The surface this binder covers on flavodoxin from Sharpea porci is a short, largely hydrophobic helix and the loops around it, which carry tyrosines, small polar residues and several lysines. The binder is a 93-residue miniprotein that lays its first two helices across this patch. All the structures and outcomes here come from computer prediction, and none has been measured in the lab.

Target sequence: MSRVGVIFVSVHHENTLKILQAMKKEIEMDLIPINYVKSADLSQYDYLGFASGIYYNKLSPALLKQIHKLDLKDKKTFIVYTCGSHYKKYEAEAEDMLKAKSTYLGTFYCRGYDTFGPLKFIGGIAKKHPNIKDERLAQAFISDIVLR

Starting binder sequence: SLEAEIYAVQEKAFEAMADYLKKIKDDDLLYEVADALFMVIDNVVKATEKDPSAKGSARAGDVDIKVFVRRNKDGSLDVRVELNGVKRDFTVN

Folding the sequences together gives this model.
Amino acid sequence: MSRVGVIFVSVHHENTLKILQAMKKEIEMDLIPINYVKSADLSQYDYLGFASGIYYNKLSPALLKQIHKLDLKDKKTFIVYTCGSHYKKYEAEAEDMLKAKSTYLGTFYCRGYDTFGPLKFIGGIAKKHPNIKDERLAQAFISDIVLR
Amino acid sequence: SLEAEIYAVQEKAFEAMADYLKKIKDDDLLYEVADALFMVIDNVVKATEKDPSAKGSARAGDVDIKVFVRRNKDGSLDVRVELNGVKRDFTVN
């Protein structure tokens, strides 16, 4: 049986955690807060996900640092993120690193209620996200990469 | 850094246009306007690396977006944002 772990950062309205919990209902997985990575046995996982929101137009710096540091040679990897605005490919840097050091399988993203940075001045954006449709798409994504 | 400058301009632009943007009640339109404003600012600030005075535009639904940026010799950026003719000016240091 394939083992799935997801290393995550989720601080802003818990949007990313909500999506990961929806995925966990479909596929058995361990959700690993970024601060616990040093004490986690990652060798048990065949699949490693990397998940965060978008901060200062980037994935979490802590998440990017872990992707850079970890030995991912025999891992199948993926990215998950939530964002209020999706005006660019936020995963580009992480994707390049994962393609170079692992079997990179893809990225899932959706909008999430976001009051961070510029969006605080308008009371946020994507107030109705993540919604049930986003959760179903996230479940389809994780099923597609793990059960194929 | 260029990324820090882009973010700073985006932040001030949303602050300066907050009263306009809050009036957009259609969530789909607000998503499109916000994405376009983020994108145009990114493109225009990047363009000032080659030409210290740059402009860009986009259309999101019925909202016209125009952004003008001038890079001053001291490194500061003078910015104008226009949404359907509503103009806001500010400086990023």
């Amino acid at each position: 049986m394939s083992r799935v772990g997801v290393i995550f950062v989720s601080v802003h309205h818990e949007n990313t955690l909500k999506i990961l919990q929806a995925m966990k209902k479909e596929i058995e997985m361990d959700l690993i807060p970024i601060n616990y990575v040093k004490s986690a046995d990652l060798s048990q996982y065949d699949y490693l996900g990397f998940a965060s929101g978008i901060y200062y137009n980037k994935l979490s710096p802590a998440l990017l640092k872990q992707i850079h540091k970890l030995d991912l040679k025999d891992k199948k990897t993926f990215i998950v993120y939530t964002c209020g605005s999706h005006y660019k490919k936020y995963e580009a840097e992480a994707e390049d690193m994962l393609k170079a050091k692992s079997t990179y399988l893809g990225t899932f993203y959706c909008r999430g209620y976001d009051t961070f940075g510029p969006l605080k001045f308008i009371g946020g954006i994507a107030k109705k996200h993540p919604n049930i449709k986003d959760e179903r798409l996230a479940q389809a994504f994780i099923s597609d990469i793990v059960l194929r | 850094s260029l990324e820090a400058e882009i973010y700073a301009v985006q932040e001030k632009a949303f602050e300066a246009m907050a009263d306009y943007l809050k009036k957009i009640k259609d969530d789909d339109l607000l998503y499109e306007v916000a994405d376009a404003l983020f994108m145009v600012i990114d493109n225009v600030v990047k363009a000032t690396e080659k030409d210290p005075s740059a402009k860009g535009s986009a259309r999101a639904g019925d909202v016209d977006i125009k952004v003008f940026v001038r890079r001053n010799k001291d490194g500061s950026l003078d910015v104008r944002v226009e949404l359907n003719g509503v103009k806001r000016d500010f400086t990023v240091n």

Each mutant makes one replacement in the baseline, meaning the best design so far, and is compared with it.

Q10V changes a glutamine in the binder's first helix that hydrogen bonds to target loop residues N57 and Y87. By the model, this mutant is far less likely to bind. The prediction does not settle on a reliable complex, so there are no new contacts to describe. Valine cannot hydrogen bond through its side chain, and losing the polar links to these loops is a likely cause.

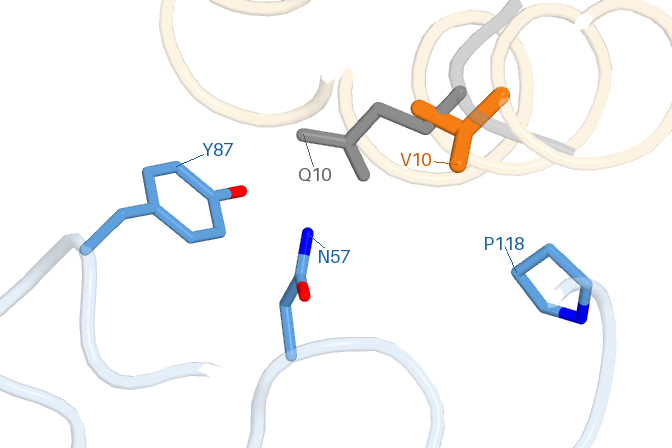
Close-up of Q10V with target N57, Y87 and P118, with the old side chain in gray, the new one in orange and target residues in blue. Dashes in these pictures mark polar contacts in a single prediction; the description keeps to bonds found in a majority of the models.

F14L, one turn along, replaces a ring that rests against P118, L119 and I122 of the target helix. Predicted binding is sharply reduced. Leucine still meets P118 and L119 but falls short of I122. Binder E11 also loses K120 and F121, and binder F38 loses P118, while new contacts form with target I125 and K127. The smaller side chain probably underfills the hydrophobic center and lets the interface shift.

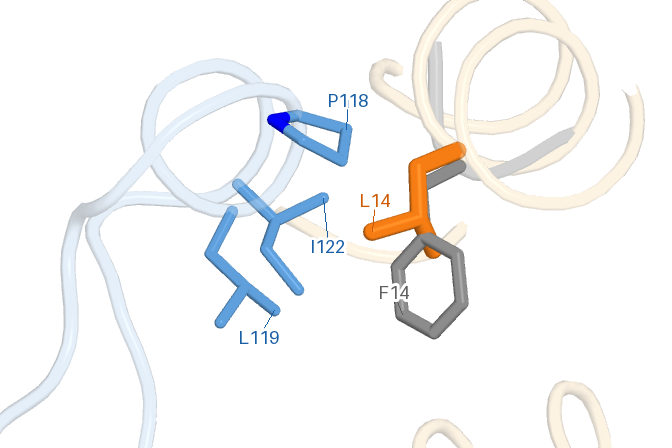
Close-up of F14L with target P118, L119 and I122.

E11Y exchanges a binder glutamate that lies against target P118 and F121 and forms a salt bridge with K120. The replacement is expected to enhance affinity, and it joins the baseline. Tyrosine spreads over G117, P118, K120 and F121 and hydrogen bonds to K120, while binder A34 picks up target I125. The ring probably covers this nonpolar stretch better than glutamate can, while keeping a polar link to the lysine.

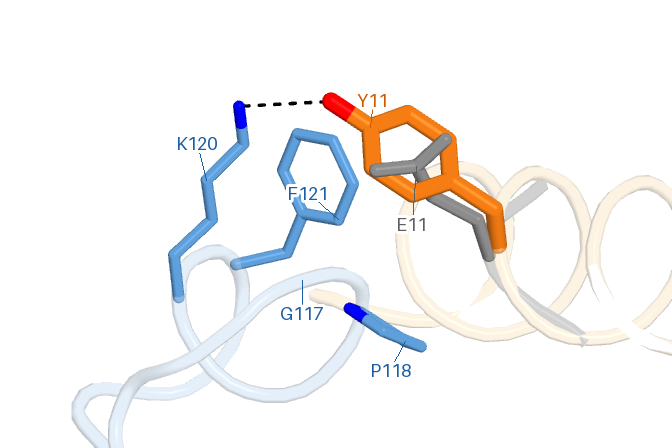
Close-up of E11Y with target G117, P118, K120 and F121.

L21D puts an acid farther along the first helix, where the leucine touches target I122. A large reduction in affinity is expected. Aspartate still contacts I122, so the list of neighbors does not explain the drop. The chemistry may: a carboxylate held against isoleucine gives up water and gets no polar partner in return.

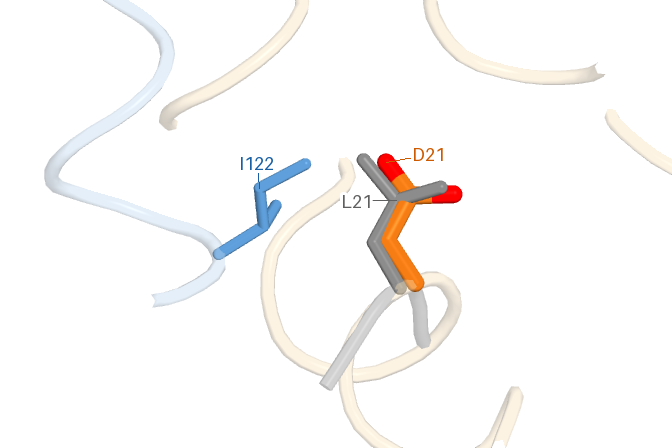
Close-up of L21D with target I122.

A18Y enlarges a first-helix alanine that sits against target F121. The model makes this mutant much less likely to bind. Tyrosine keeps the F121 contact and gains no new partner, while binder L30 loses target I125. The helices may approach too closely here to accommodate a ring, so the added bulk could be pushing them apart.

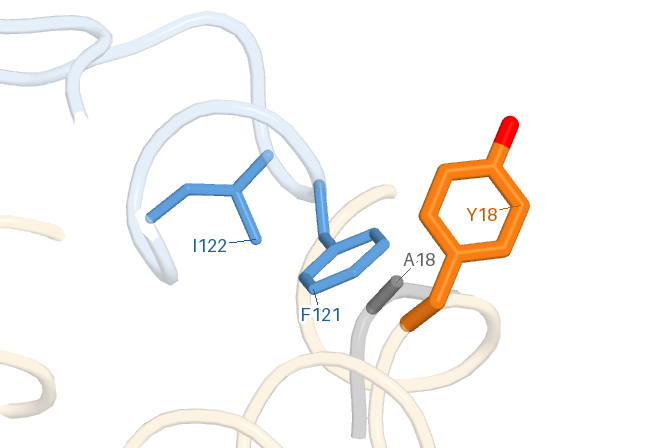
Close-up of A18Y with target F121 and I122.

Q10S puts a small polar residue in place of the binder glutamine that hydrogen bonds to target N57 and Y87. Predicted binding falls steeply. Serine reaches neither partner and only grazes P118. Binder E3 loses its salt bridge to K58, and binder D42 trades its hydrogen bond to Y87 for a salt bridge to K88, a target lysine that now also lies near the like-charged binder K46. Together with valine, this suggests that the position needs glutamine's length as well as its polarity.

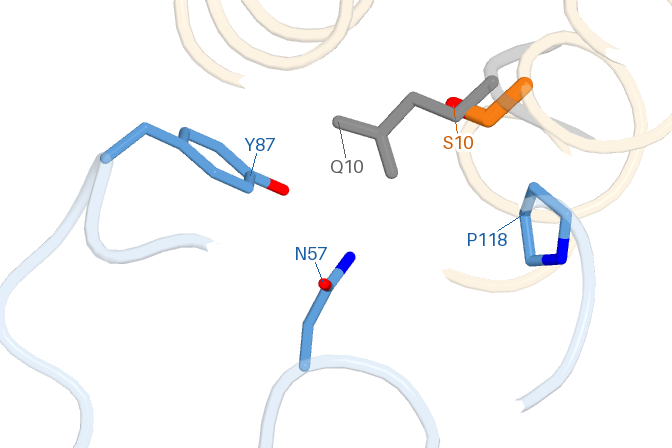
Close-up of Q10S with target N57, Y87 and P118.

F38R, in the binder's second helix, replaces a ring nestled among target S85, Y87, P118 and L119. This is expected to reduce affinity greatly. Arginine hydrogen bonds to N57 and S85 and still lies against Y87, but it leaves P118 and L119, and binder A34 loses target I125. The new polar contacts apparently cannot pay for the lost hydrophobic ones, and a positive charge may be unwelcome on such a lysine-rich surface.

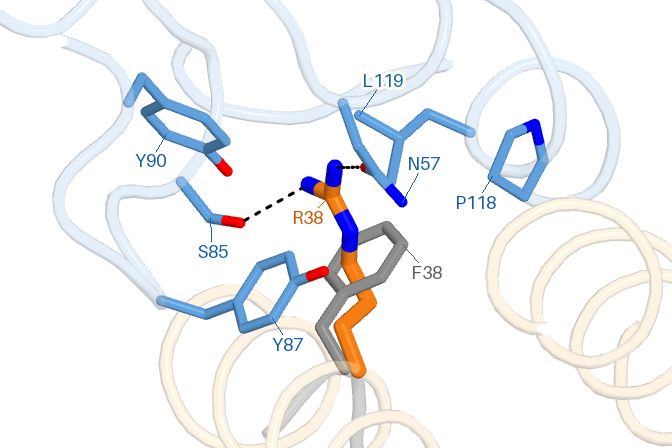
Close-up of F38R with target N57, S85, Y87, Y90, P118 and L119.

L30F changes a second-helix leucine that touches target I122 and I125 in the baseline. The mutant is far less likely to bind, by the model. Phenylalanine meets the same isoleucines, but binder A34 loses I125 and binder D35 loses its hydrogen bond to the backbone of target H86. Since both side chains are hydrophobic, size or shape is the likely problem, with the rigid ring displacing the helix.

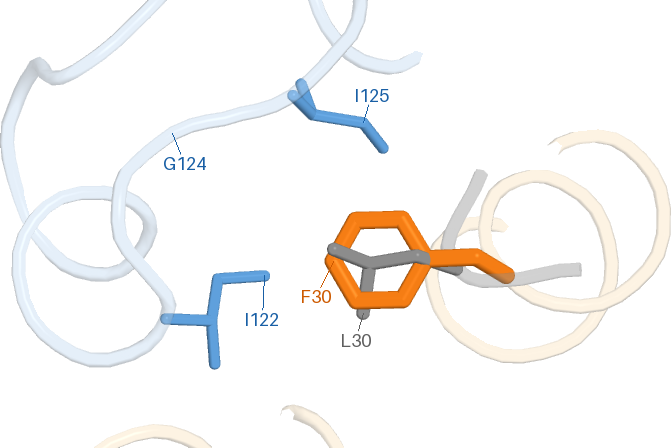
Close-up of L30F with target I122, G124 and I125.

E3K reverses the charge near the start of the first helix, where the glutamate forms a salt bridge with target K58. Predicted binding is reduced. The new lysine finds no lasting partner, although binder Y31 gains a hydrogen bond to the backbone of target G84. The simplest reading is that an attraction to K58 has been removed and perhaps turned into repulsion.

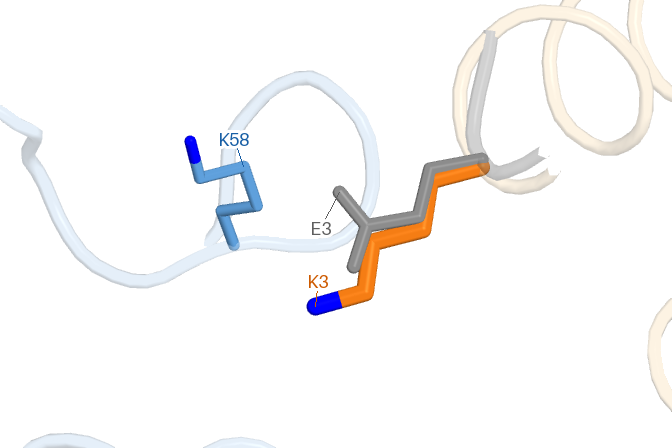
Close-up of E3K with target K58.

Y31D replaces a second-helix tyrosine that lies against target R111 and I125 in the baseline. Predicted binding is improved, so this replacement is carried forward with E11Y. Aspartate gives up those contacts and hydrogen bonds to the backbone of A126. Binder D28 gains a salt bridge to target K128, while binder D35 loses its bond to the H86 backbone. With R111, K127 and K128 nearby, this edge of the target plausibly suits an acid better than an aromatic ring.

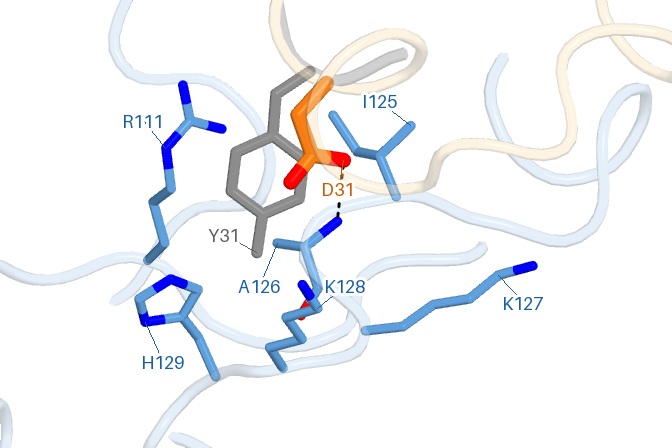
Close-up of Y31D with target R111, I125, A126, K127, K128 and H129.

Y11D swaps out the binder tyrosine that covers target G117, P118, K120 and F121 and hydrogen bonds to K120. The mutant is expected to have reduced affinity. Aspartate forms a salt bridge with K120 and touches P118, but it leaves G117 and F121. Both acids tried here pair with the lysine and both trail tyrosine, which suggests that covering the target helix matters more than matching its charge.

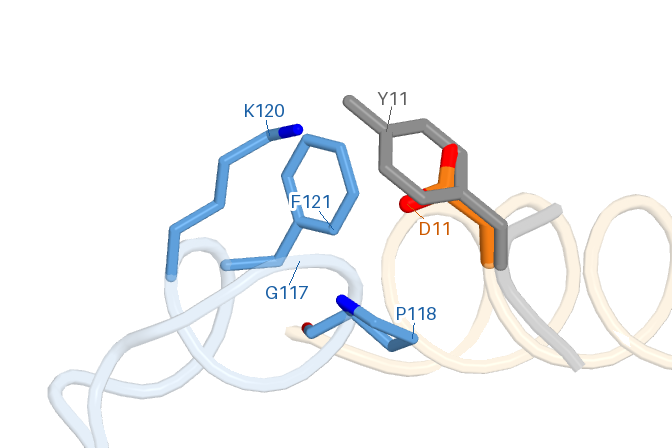
Close-up of Y11D with target G117, P118, K120 and F121.

K22I alters a first-helix lysine that leans on target I122. Predicted binding is essentially unchanged, and the baseline keeps its lysine. Isoleucine touches the same residue, and nothing else shifts. The hydrocarbon part of lysine probably already supplies what this peripheral contact can use.

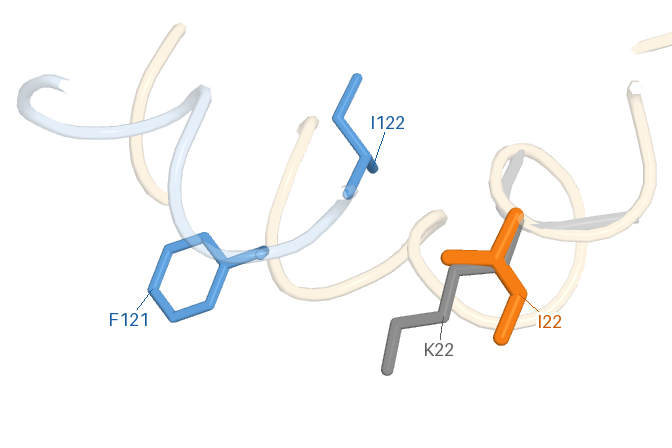
Close-up of K22I with target F121 and I122.

D35S removes a second-helix acid that hydrogen bonds to target S85 and forms a salt bridge with R111. By the model, the mutant is about as likely to bind as the baseline, so D35 stays. Serine keeps the bond to S85, and binder D31 takes over R111. Binder E3 switches from target K58 to K88, D27 pairs with K127, D28 loses K128, and L30 loses I125. The binder's acids seem able to redistribute among the target's basic residues, which may cushion the loss.

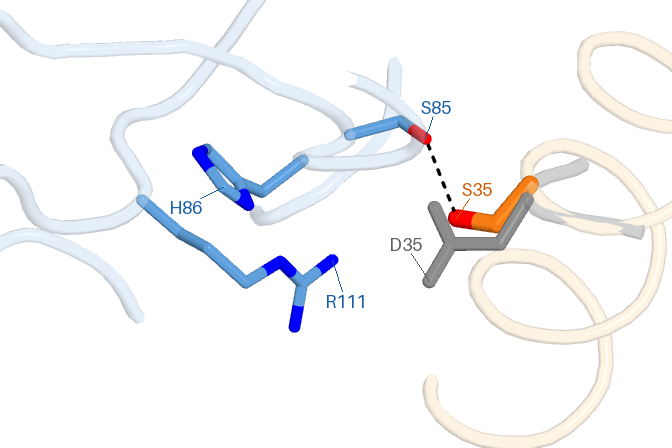
Close-up of D35S with target S85, H86 and R111.

L30W places a tryptophan where the binder's leucine meets target I122 and I125. Predicted binding is greatly reduced. The ring touches both isoleucines and adds a hydrogen bond to the G124 backbone, but the salt bridges from binder E3 to K58 and from binder D28 to K128 disappear. As with phenylalanine, the direct contacts survive while others break, consistent with a space too tight for an aromatic side chain.

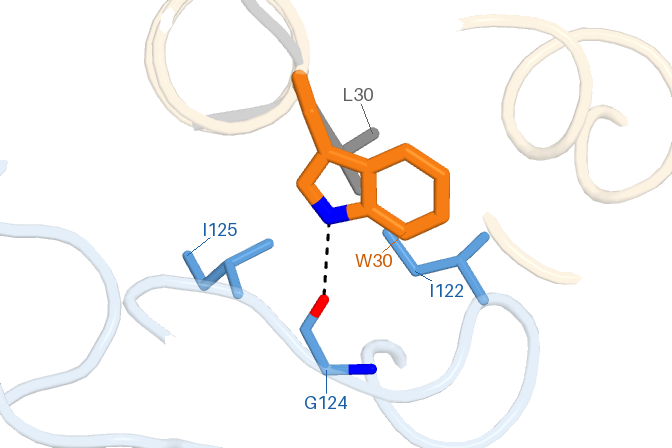
Close-up of L30W with target I122, G124 and I125.

D31E lengthens the binder acid that hydrogen bonds to the backbone of target A126. No real change in affinity is expected, and the baseline retains aspartate. Glutamate keeps that bond and also touches I125, while binder F14 loses L119 and binder D28 loses K128. The similar results suggest that the carboxylate matters more here than its exact reach.

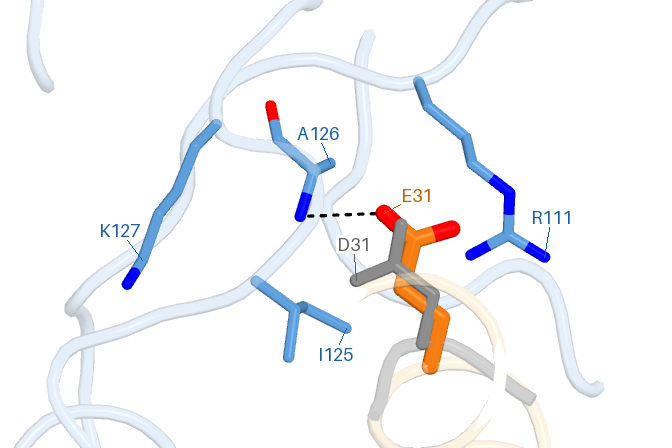
Close-up of D31E with target R111, I125, A126 and K127.

The best design overall is the starting binder with E11Y and Y31D. It has a confidently modelled interface, and its predicted binding is much improved over the start.

Final binder sequence: SLEAEIYAVQYKAFEAMADYLKKIKDDDLLDEVADALFMVIDNVVKATEKDPSAKGSARAGDVDIKVFVRRNKDGSLDVRVELNGVKRDFTVN

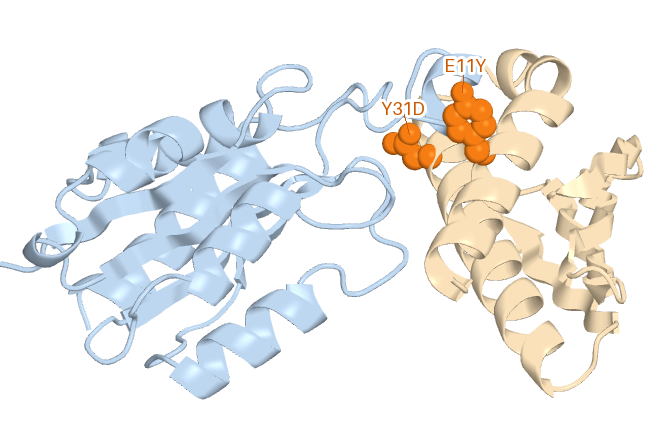
The whole final complex, with the target in pale blue, the binder in pale orange and the side chains that differ from the start as orange spheres.

For this target, the predictions favor a closely fitted hydrophobic surface over the stretch from P118 to I125. On the binder, that means phenylalanine at 14 and 38, leucine at 21 and 30, and a small residue at 18. Position 11 does best with tyrosine, which covers the target helix and still hydrogen bonds to K120. Position 10 favors glutamine, whose amide reaches target N57 and Y87. Binder Y7, M39 and D42 also contact the target's loop tyrosines, but their importance is untested.

Around the rim, the predictions favor acids facing the target's basic residues: glutamate at binder position 3 near K58, and aspartate or glutamate at 31 by the A126 backbone. There is some freedom at 22, which accepts lysine or isoleucine, and at 35, which accepts aspartate or serine. They argue against charges at the hydrophobic positions 21 and 38, aromatic bulk at 18 and 30, shorter side chains at 10 and 14, and a positive charge at 3.